# Mutations in a minibinder against guanylate kinase

The target was guanylate kinase from Gammaproteobacteria.

Target sequence: MTSSPKSKQGSVYVVAAASGTGKTSLVAALLADHDQAAVSVSHTTRTQRPNEIDGQHYFFVDRAQFTALLAEGHFIEHAEVFGNLYGTSLQEVHRITETGQQLILEIDWQGALQVKQALPAANLIFILPPTLETLRTRLIGRGQDDPETVETRYEGAIKEIAQCTAFDFLLINDDFKVALKDLTTIVFGNSAEYRIETQLTRHAALIAQLTHGHQ

The starting design was a helical minibinder of 70 residues.

Starting sequence: MSERELLIRMRGMTEEEFEEALEKHHITSPEDLFHLLAALDDMDGDDYSETLFKRLWRYMRKIRRRRRRR

Here is the predicted structure of the unmutated complex.
């Protein structure tokens, strides 16, 4: 009820990646392993489904309500996705971090930059594939997509990866267990080796290849 | 049935129905769940749901706790 600053507050971590890099599985595993990692409840204008619970799965609002909250500065990031608005409230950030939990936001690079603008202390993490070949193989393996669609998704992923230099930390998802340990170390341990300046030097050739659009 | 089709069907389920569906489709290991999470990561628009994400990682936690007890 009362928020006492008696104990250390948790921090905000934003995890972004291009499609095909395994970000969602890594974040799910982190959450499954650590009670001290948590996610927020988003606001959305999407219609509530019958077995969803307002205030638990989402805060369901109409567009007018969302727009009013946005105008009043209640969101640290928001986006429109296929005609529906989604946002992360500052109230949810405080609810989670004031309990000492680390807040994990799984959002795209555009949302990550909004969060950093609103919360300069937020920790932005970008997850990279180990090679362009692995990225392409993963995109092919997902689907029923024809070759032209796979190529479009691959090109989109390259554009997203180009944004990695705006982030605070980089990690590479090659071996899942190693990547999970790396993510866990960034969130709960000594993150220094994963800082962007260190990782750009350590993985210069890979990052150049990933960001150059090499085919 | 593809993982994408399964996820779409599960959007409307209760928590109990969701876990039953996973068991019915033999999704009982972290590796099985990783495939579903990869499919979720690719879903667009109204198909994606933070509700599904939350249910999946909570179920992964249950599986990992049972495995550790062995």
């Amino acid at each position: 009820m009362t928020s006492s600053p008696k104990s250390k507050q948790g921090s905000v971590y934003v995890v972004a990646a291009a499609s095909g890099t395994g970000k969602t599985s890594l974040v799910a595993a982190l959450l499954a392993d650590h009670d001290q990692a948590a996610v927020s409840v988003s606001h959305t204008t999407r219609t509530q489904r019958p077995n969803e619970i307002d205030g638990q799965h989402y805060f369901f609002v109409d567009r007018a309500q969302f727009t009013a909250l946005l105008a009043e500065g209640h969101f640290i990031e928001h986006a429109e996705v296929f005609g529906n608005l989604y946002g992360t409230s500052l109230q949810e950030v405080h609810r989670i971090t004031e309990t000492g939990q680390q807040l994990i936001l799984e959002i795209d690079w555009q949302g990550a930059l909004q969060v950093k603008q609103a919360l300069p202390a937020a920790n932005l993490i970008f997850i990279l594939p180990p090679t362009l070949e692995t990225l392409r193989t993963r995109l092919i393996g997902r689907g029923q997509d024809d070759p032209e669609t796979v190529e479009t998704r691959y090109e989109g992923a390259i554009k997203e990866i180009a944004q990695c230099t705006a982030f605070d930390f980089l990690l590479i998802n090659d071996d899942f267990k190693v990547a999970l340990k790396d993510l866990t170390t960034i969130v709960f341990g000594n993150s220094a080796e994963y800082r962007i300046e260190t990782q750009l030097t350590r993985h210069a050739a890979l990052i150049a290849q990933l960001t150059h659009g090499h085919q | 049935m593809s993982e994408r089709e399964l996820l779409i069907r599960m959007r409307g389920m209760t928590e109990e129905e969701f876990e039953e569906a996973l068991e019915k489709h033999h999704i009982t290991s972290p590796e099985d769940l990783f495939h579903l999470l990869a499919a979720l990561d690719d879903m667009d628009g109204d198909d994606y749901s933070e509700t599904l994400f939350k249910r999946l990682w909570r179920y992964m936690r249950k599986i990992r706790r049972r495995r550790r007890r062995r």

The binder's fourth helix made most of the contacts. Its Phe53, Trp57 and Met60 lay along the target helix spanning Thr24 to Ala32, while its Arg61, Arg64 and Arg65 paired with the target's Asp33 and Asp35. The third helix reached the target's Ser19, Thr24 and Arg142, and the first touched Arg49 and Asn51.

All structures and binding outcomes here were computed, and none was tested experimentally. Each trial was compared with the best design up to that point, called the reference.

## D46N/R64E

The binder's Asp46 made a backbone hydrogen bond to the target's Arg49, and its Arg64 formed a salt bridge with Asp33 and bonded to the Ala29 backbone. For D46N/R64E, predicted affinity declined sharply. No reliable complex emerged. Placing glutamate beside the target's Asp33 plausibly turned attraction into repulsion, although the two mutations were not separated.

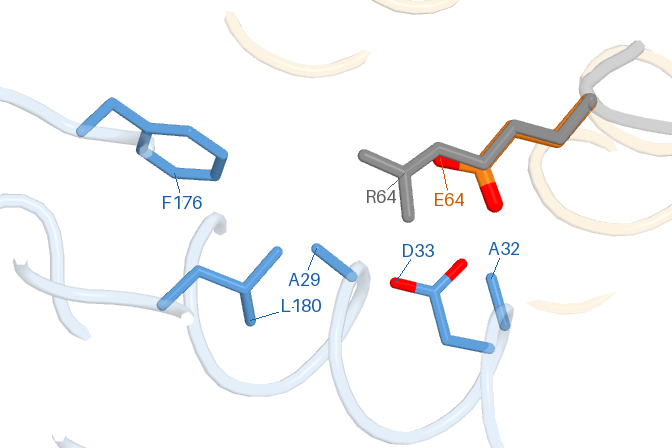
R64E laid onto the earlier pose near target Ala29, Ala32 and Asp33, with the old side chain gray, the new one orange and target residues blue. Only one of the repeated predictions is pictured each time, with dashes for its possible hydrogen bonds; the text follows the consensus of the predictions, so the two can differ.

## W57L

The binder's Trp57 rested against the target's Ala28 and Leu31. Introducing W57L was predicted to leave binding essentially intact. Leucine kept those contacts and reached Ala32, while others shifted, including loss of the salt bridge from binder Arg61 to target Asp35. A smaller hydrophobic group apparently sufficed here. The reference was unchanged.

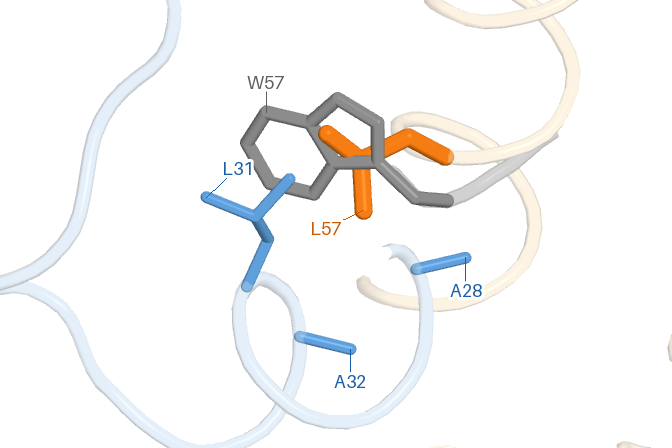
W57L beside target Ala28, Leu31 and Ala32.

## F34L/F53L

The binder's Phe34 touched the target's Phe176 and made a backbone hydrogen bond to Ser25; its Phe53 nestled against Thr24, Val27, Ala28 and Leu31. The F34L/F53L variant's modelled grip was far looser than before, and its position was uncertain. Leucine may have filled these sites less fully than an aromatic ring, but either mutation could have been responsible.

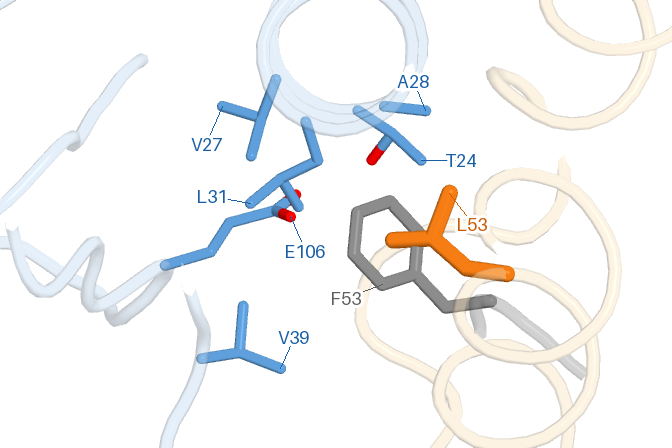
F53L among target Thr24, Val27, Ala28 and Leu31.

## R11E

The binder's Arg11 lay against the target's Arg49, bringing positive charges together. The R11E form was predicted to perform much worse than the reference. Glu11 made a backbone hydrogen bond to the target's Asn51 but no salt bridge with Arg49, and contacts elsewhere were both gained and lost. These changes did not readily explain so large a decline.

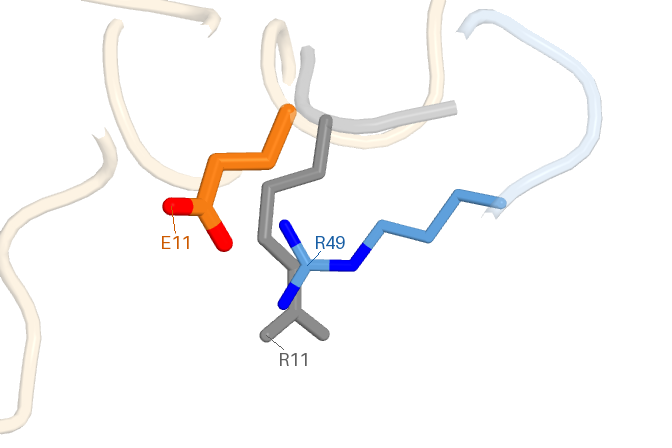
R11E near target Arg49.

## A38D

The binder's Ala38 only grazed the target's Ser25, Arg138 and Arg142. For A38D, expected binding was on par with the reference's. Aspartate hydrogen-bonded to Ser25 without pairing with either arginine, and the new bond may merely have repaid the cost of stripping water from the carboxylate. The mutation was not kept.

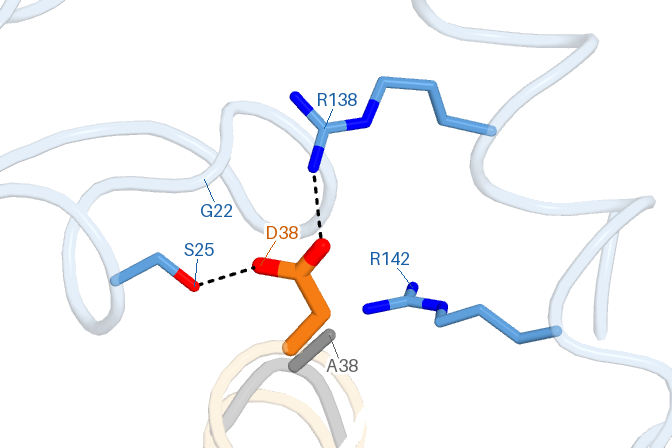
A38D near target Ser25, Arg138 and Arg142.

## T14N

Thr14, in a binder loop, lightly brushed the target's Asn51. Computed binding of T14N was about as strong as the reference's. Asparagine sat more closely against Asn51, but this contact seemed to add little, and threonine stayed.

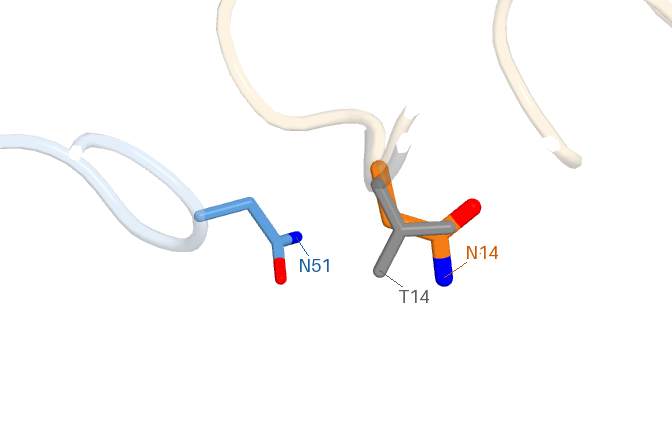
T14N beside target Asn51.

## F53Y

The binder's Phe53 occupied the largely nonpolar patch formed by the target's Thr24, Val27, Ala28 and Leu31. For F53Y, predicted affinity fell steeply, and the binder could not be placed with confidence. Tyrosine adds only a hydroxyl, which probably lacked room or a hydrogen-bonding partner. Together with the earlier leucine variant, this suggested a site closely matched to phenylalanine.

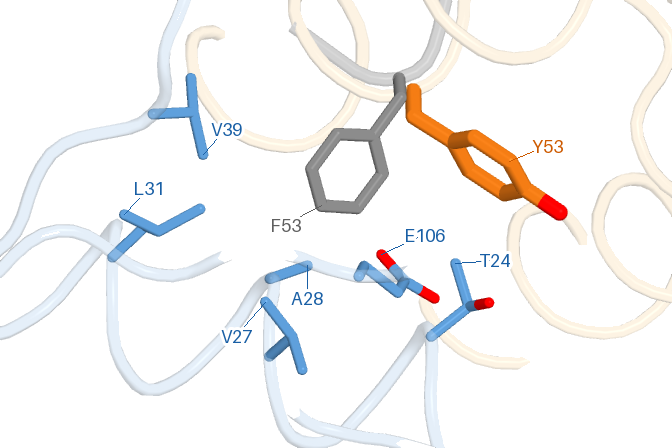
F53Y laid onto the earlier pose among target Thr24, Val27, Ala28 and Leu31.

## T14H/E50I

The binder's Thr14 had slight contact with the target's Asn51, whereas its Glu50 hydrogen-bonded to Ser42 and the Tyr58 backbone and leaned against Tyr58. Introducing T14H/E50I was predicted to lower binding greatly. The model gave no dependable arrangement. Isoleucine cannot reproduce glutamate's side-chain hydrogen bonds, a likely cost, though histidine may also have contributed.

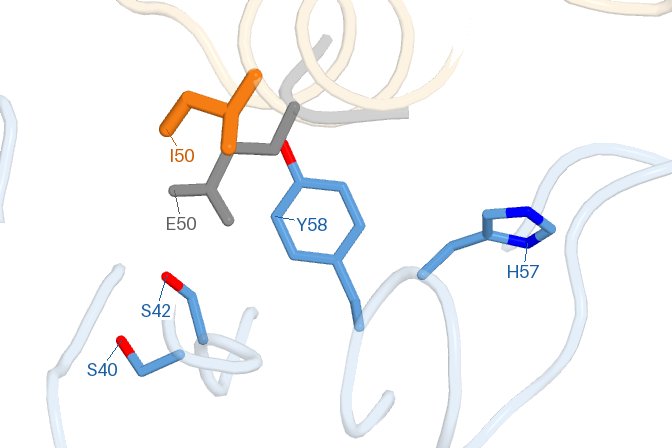
E50I laid onto the earlier pose near target Ser42, His57 and Tyr58.

## D41E/K54R

The binder's Asp41 hydrogen-bonded to the target's Thr24, close to the like-charged Glu106. Its Lys54 touched Val39 and bonded to the Gln56 backbone. The D41E/K54R variant's modelled grip was tighter than before.

Glu41 reached the target backbone at Gly20, Gly22, Lys23 and Thr24, while Arg54 made only glancing contacts. In such glycine-rich loops, backbone NH groups converge to cradle an anion, and glutamate's extra methylene plausibly let its carboxylate enter. Neither mutation was tested alone, however. Both were carried forward in the new reference.

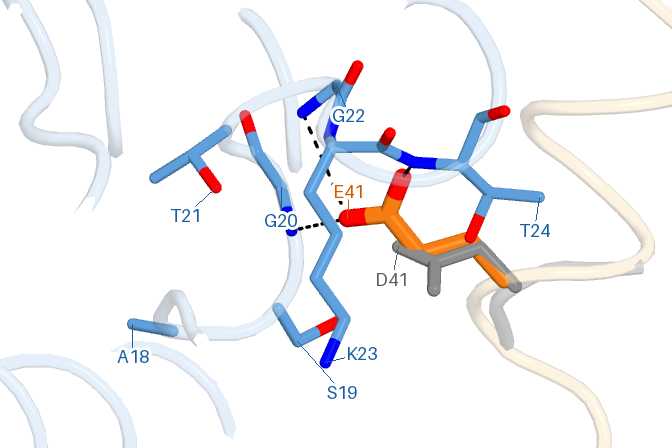
D41E at the target segment from Ala18 to Thr24.

## D42I

The binder's Asp42 hydrogen-bonded to the target's Ser19 and formed a salt bridge with Arg142. The D42I form was predicted to perform on a par with the reference. Isoleucine rested on Ser19 and made a backbone hydrogen bond to Arg153, while the binder's His35 engaged Arg142, perhaps compensating for the lost charge pair. Aspartate was retained.

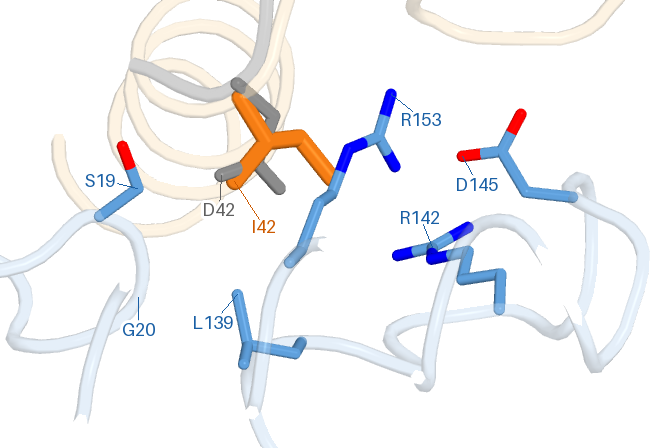
D42I near target Ser19, Arg142 and Arg153.

## D47R

Asp47, in the binder's fourth helix, had no consistent contact with the target. For D47R, expected binding was stronger than the reference's.

Arg47 formed a salt bridge with the target's Glu77, made a backbone hydrogen bond to Tyr58 and lay against Val81, Tyr86 and Ile107. Arginine probably suited this site because its long stem could cover nonpolar surface while its charged tip met the acid. Nearby contacts also shifted, with binder Asp42 losing its bond to target Ser19. This variant became the reference.

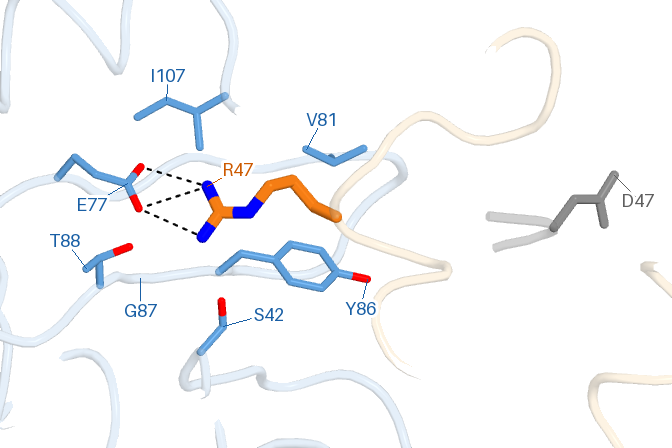
D47R near target Glu77, Val81, Tyr86 and Ile107, with the old binder laid onto the new pose.

## D44I/S49F

The binder's Asp44 skimmed the target's Val81 and Phe82, and its Ser49 skimmed Tyr58. Computed binding of D44I/S49F was far weaker than the reference's, with no well-defined complex. The slight original contacts did not explain this. Either bulkier side chain might have crowded the interface or disturbed the binder's local shape.

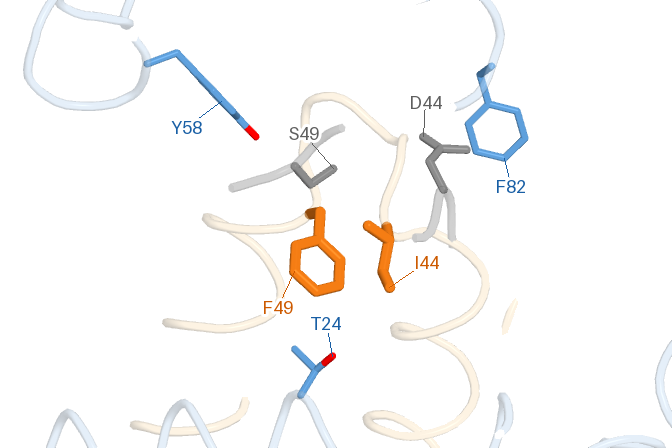
D44I/S49F near target Thr24, Tyr58 and Phe82.

## G45P

Gly45, in the loop before the binder's fourth helix, made no lasting target contact. For G45P, predicted affinity declined. Proline did settle against the target's Val81 and Phe82, and the binder's Tyr48 also reached Phe82. The added packing may have been outweighed by strain, since proline permits far fewer backbone conformations than glycine. The mutation was not kept.

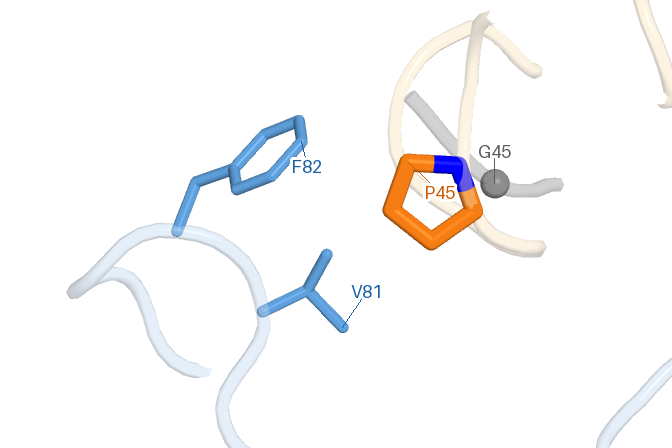
G45P beside target Val81 and Phe82.

## D42I in the Arg47 background

In this reference, the binder's Asp42 formed salt bridges with the target's Arg138 and Arg142. Introducing D42I was now predicted to lower binding severely, and no trustworthy placement was found. The same mutation had been neutral before D47R. The shifted interface may have relied more heavily on this carboxylate, illustrating how tolerance can depend on the surrounding sequence.

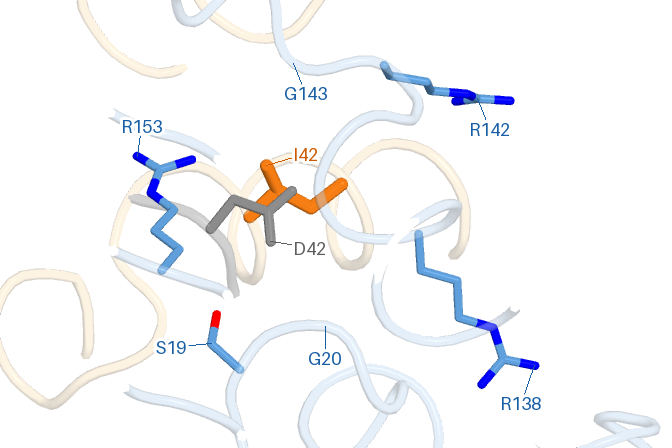
D42I near target Ser19, Arg138 and Arg142.

## R47Y

The binder's Arg47 paired with the target's Glu77 and lay along Val81, Tyr86 and Ile107. The R47Y variant's modelled grip was much looser than before. Tyrosine made no persistent contact, and the neighboring binder Tyr48 lost its contacts with the target's Arg46, Arg49 and Tyr58. Like the original aspartate, tyrosine apparently lacked the necessary combination of flexible reach and positive charge.

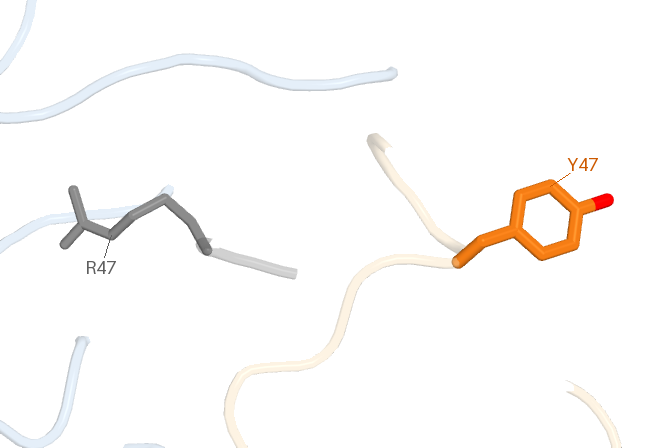
R47Y, with the old binder laid onto the new pose and no target residue close enough to be drawn.

## The resulting design

The best design carried D41E/D47R/K54R. It was predicted to bind better than the starting design, with a confidently modelled interface.

Final sequence: MSERELLIRMRGMTEEEFEEALEKHHITSPEDLFHLLAALEDMDGDRYSETLFRRLWRYMRKIRRRRRRR

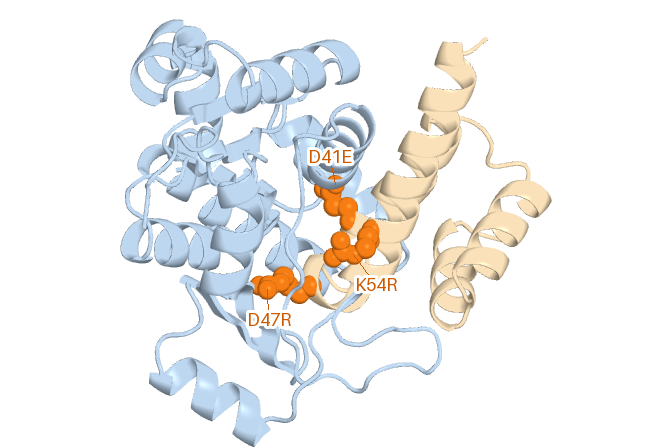
The whole final complex, with the target pale blue, the binder pale orange and side chains that differ from the start as orange spheres.

## What the target favored

The predictions favored phenylalanine at binder position 53 against the target's nonpolar helix face, with either tryptophan or leucine at 57. They also favored arginine at 47 to reach the target's Glu77, and aspartate at 42 facing Arg138 and Arg142 once that arginine was present. Glutamate at binder position 41 fitted the target's glycine-rich loop, although its predicted benefit was seen only alongside K54R.

The models also supported keeping the binder's Phe34, Glu50 and Arg64, on the weaker evidence of paired mutations. They disfavored tyrosine at binder positions 47 and 53, glutamate at 11, proline at 45 and the bulky D44I/S49F combination. Additional contacts or an apparently better charge match did not by themselves ensure stronger predicted binding.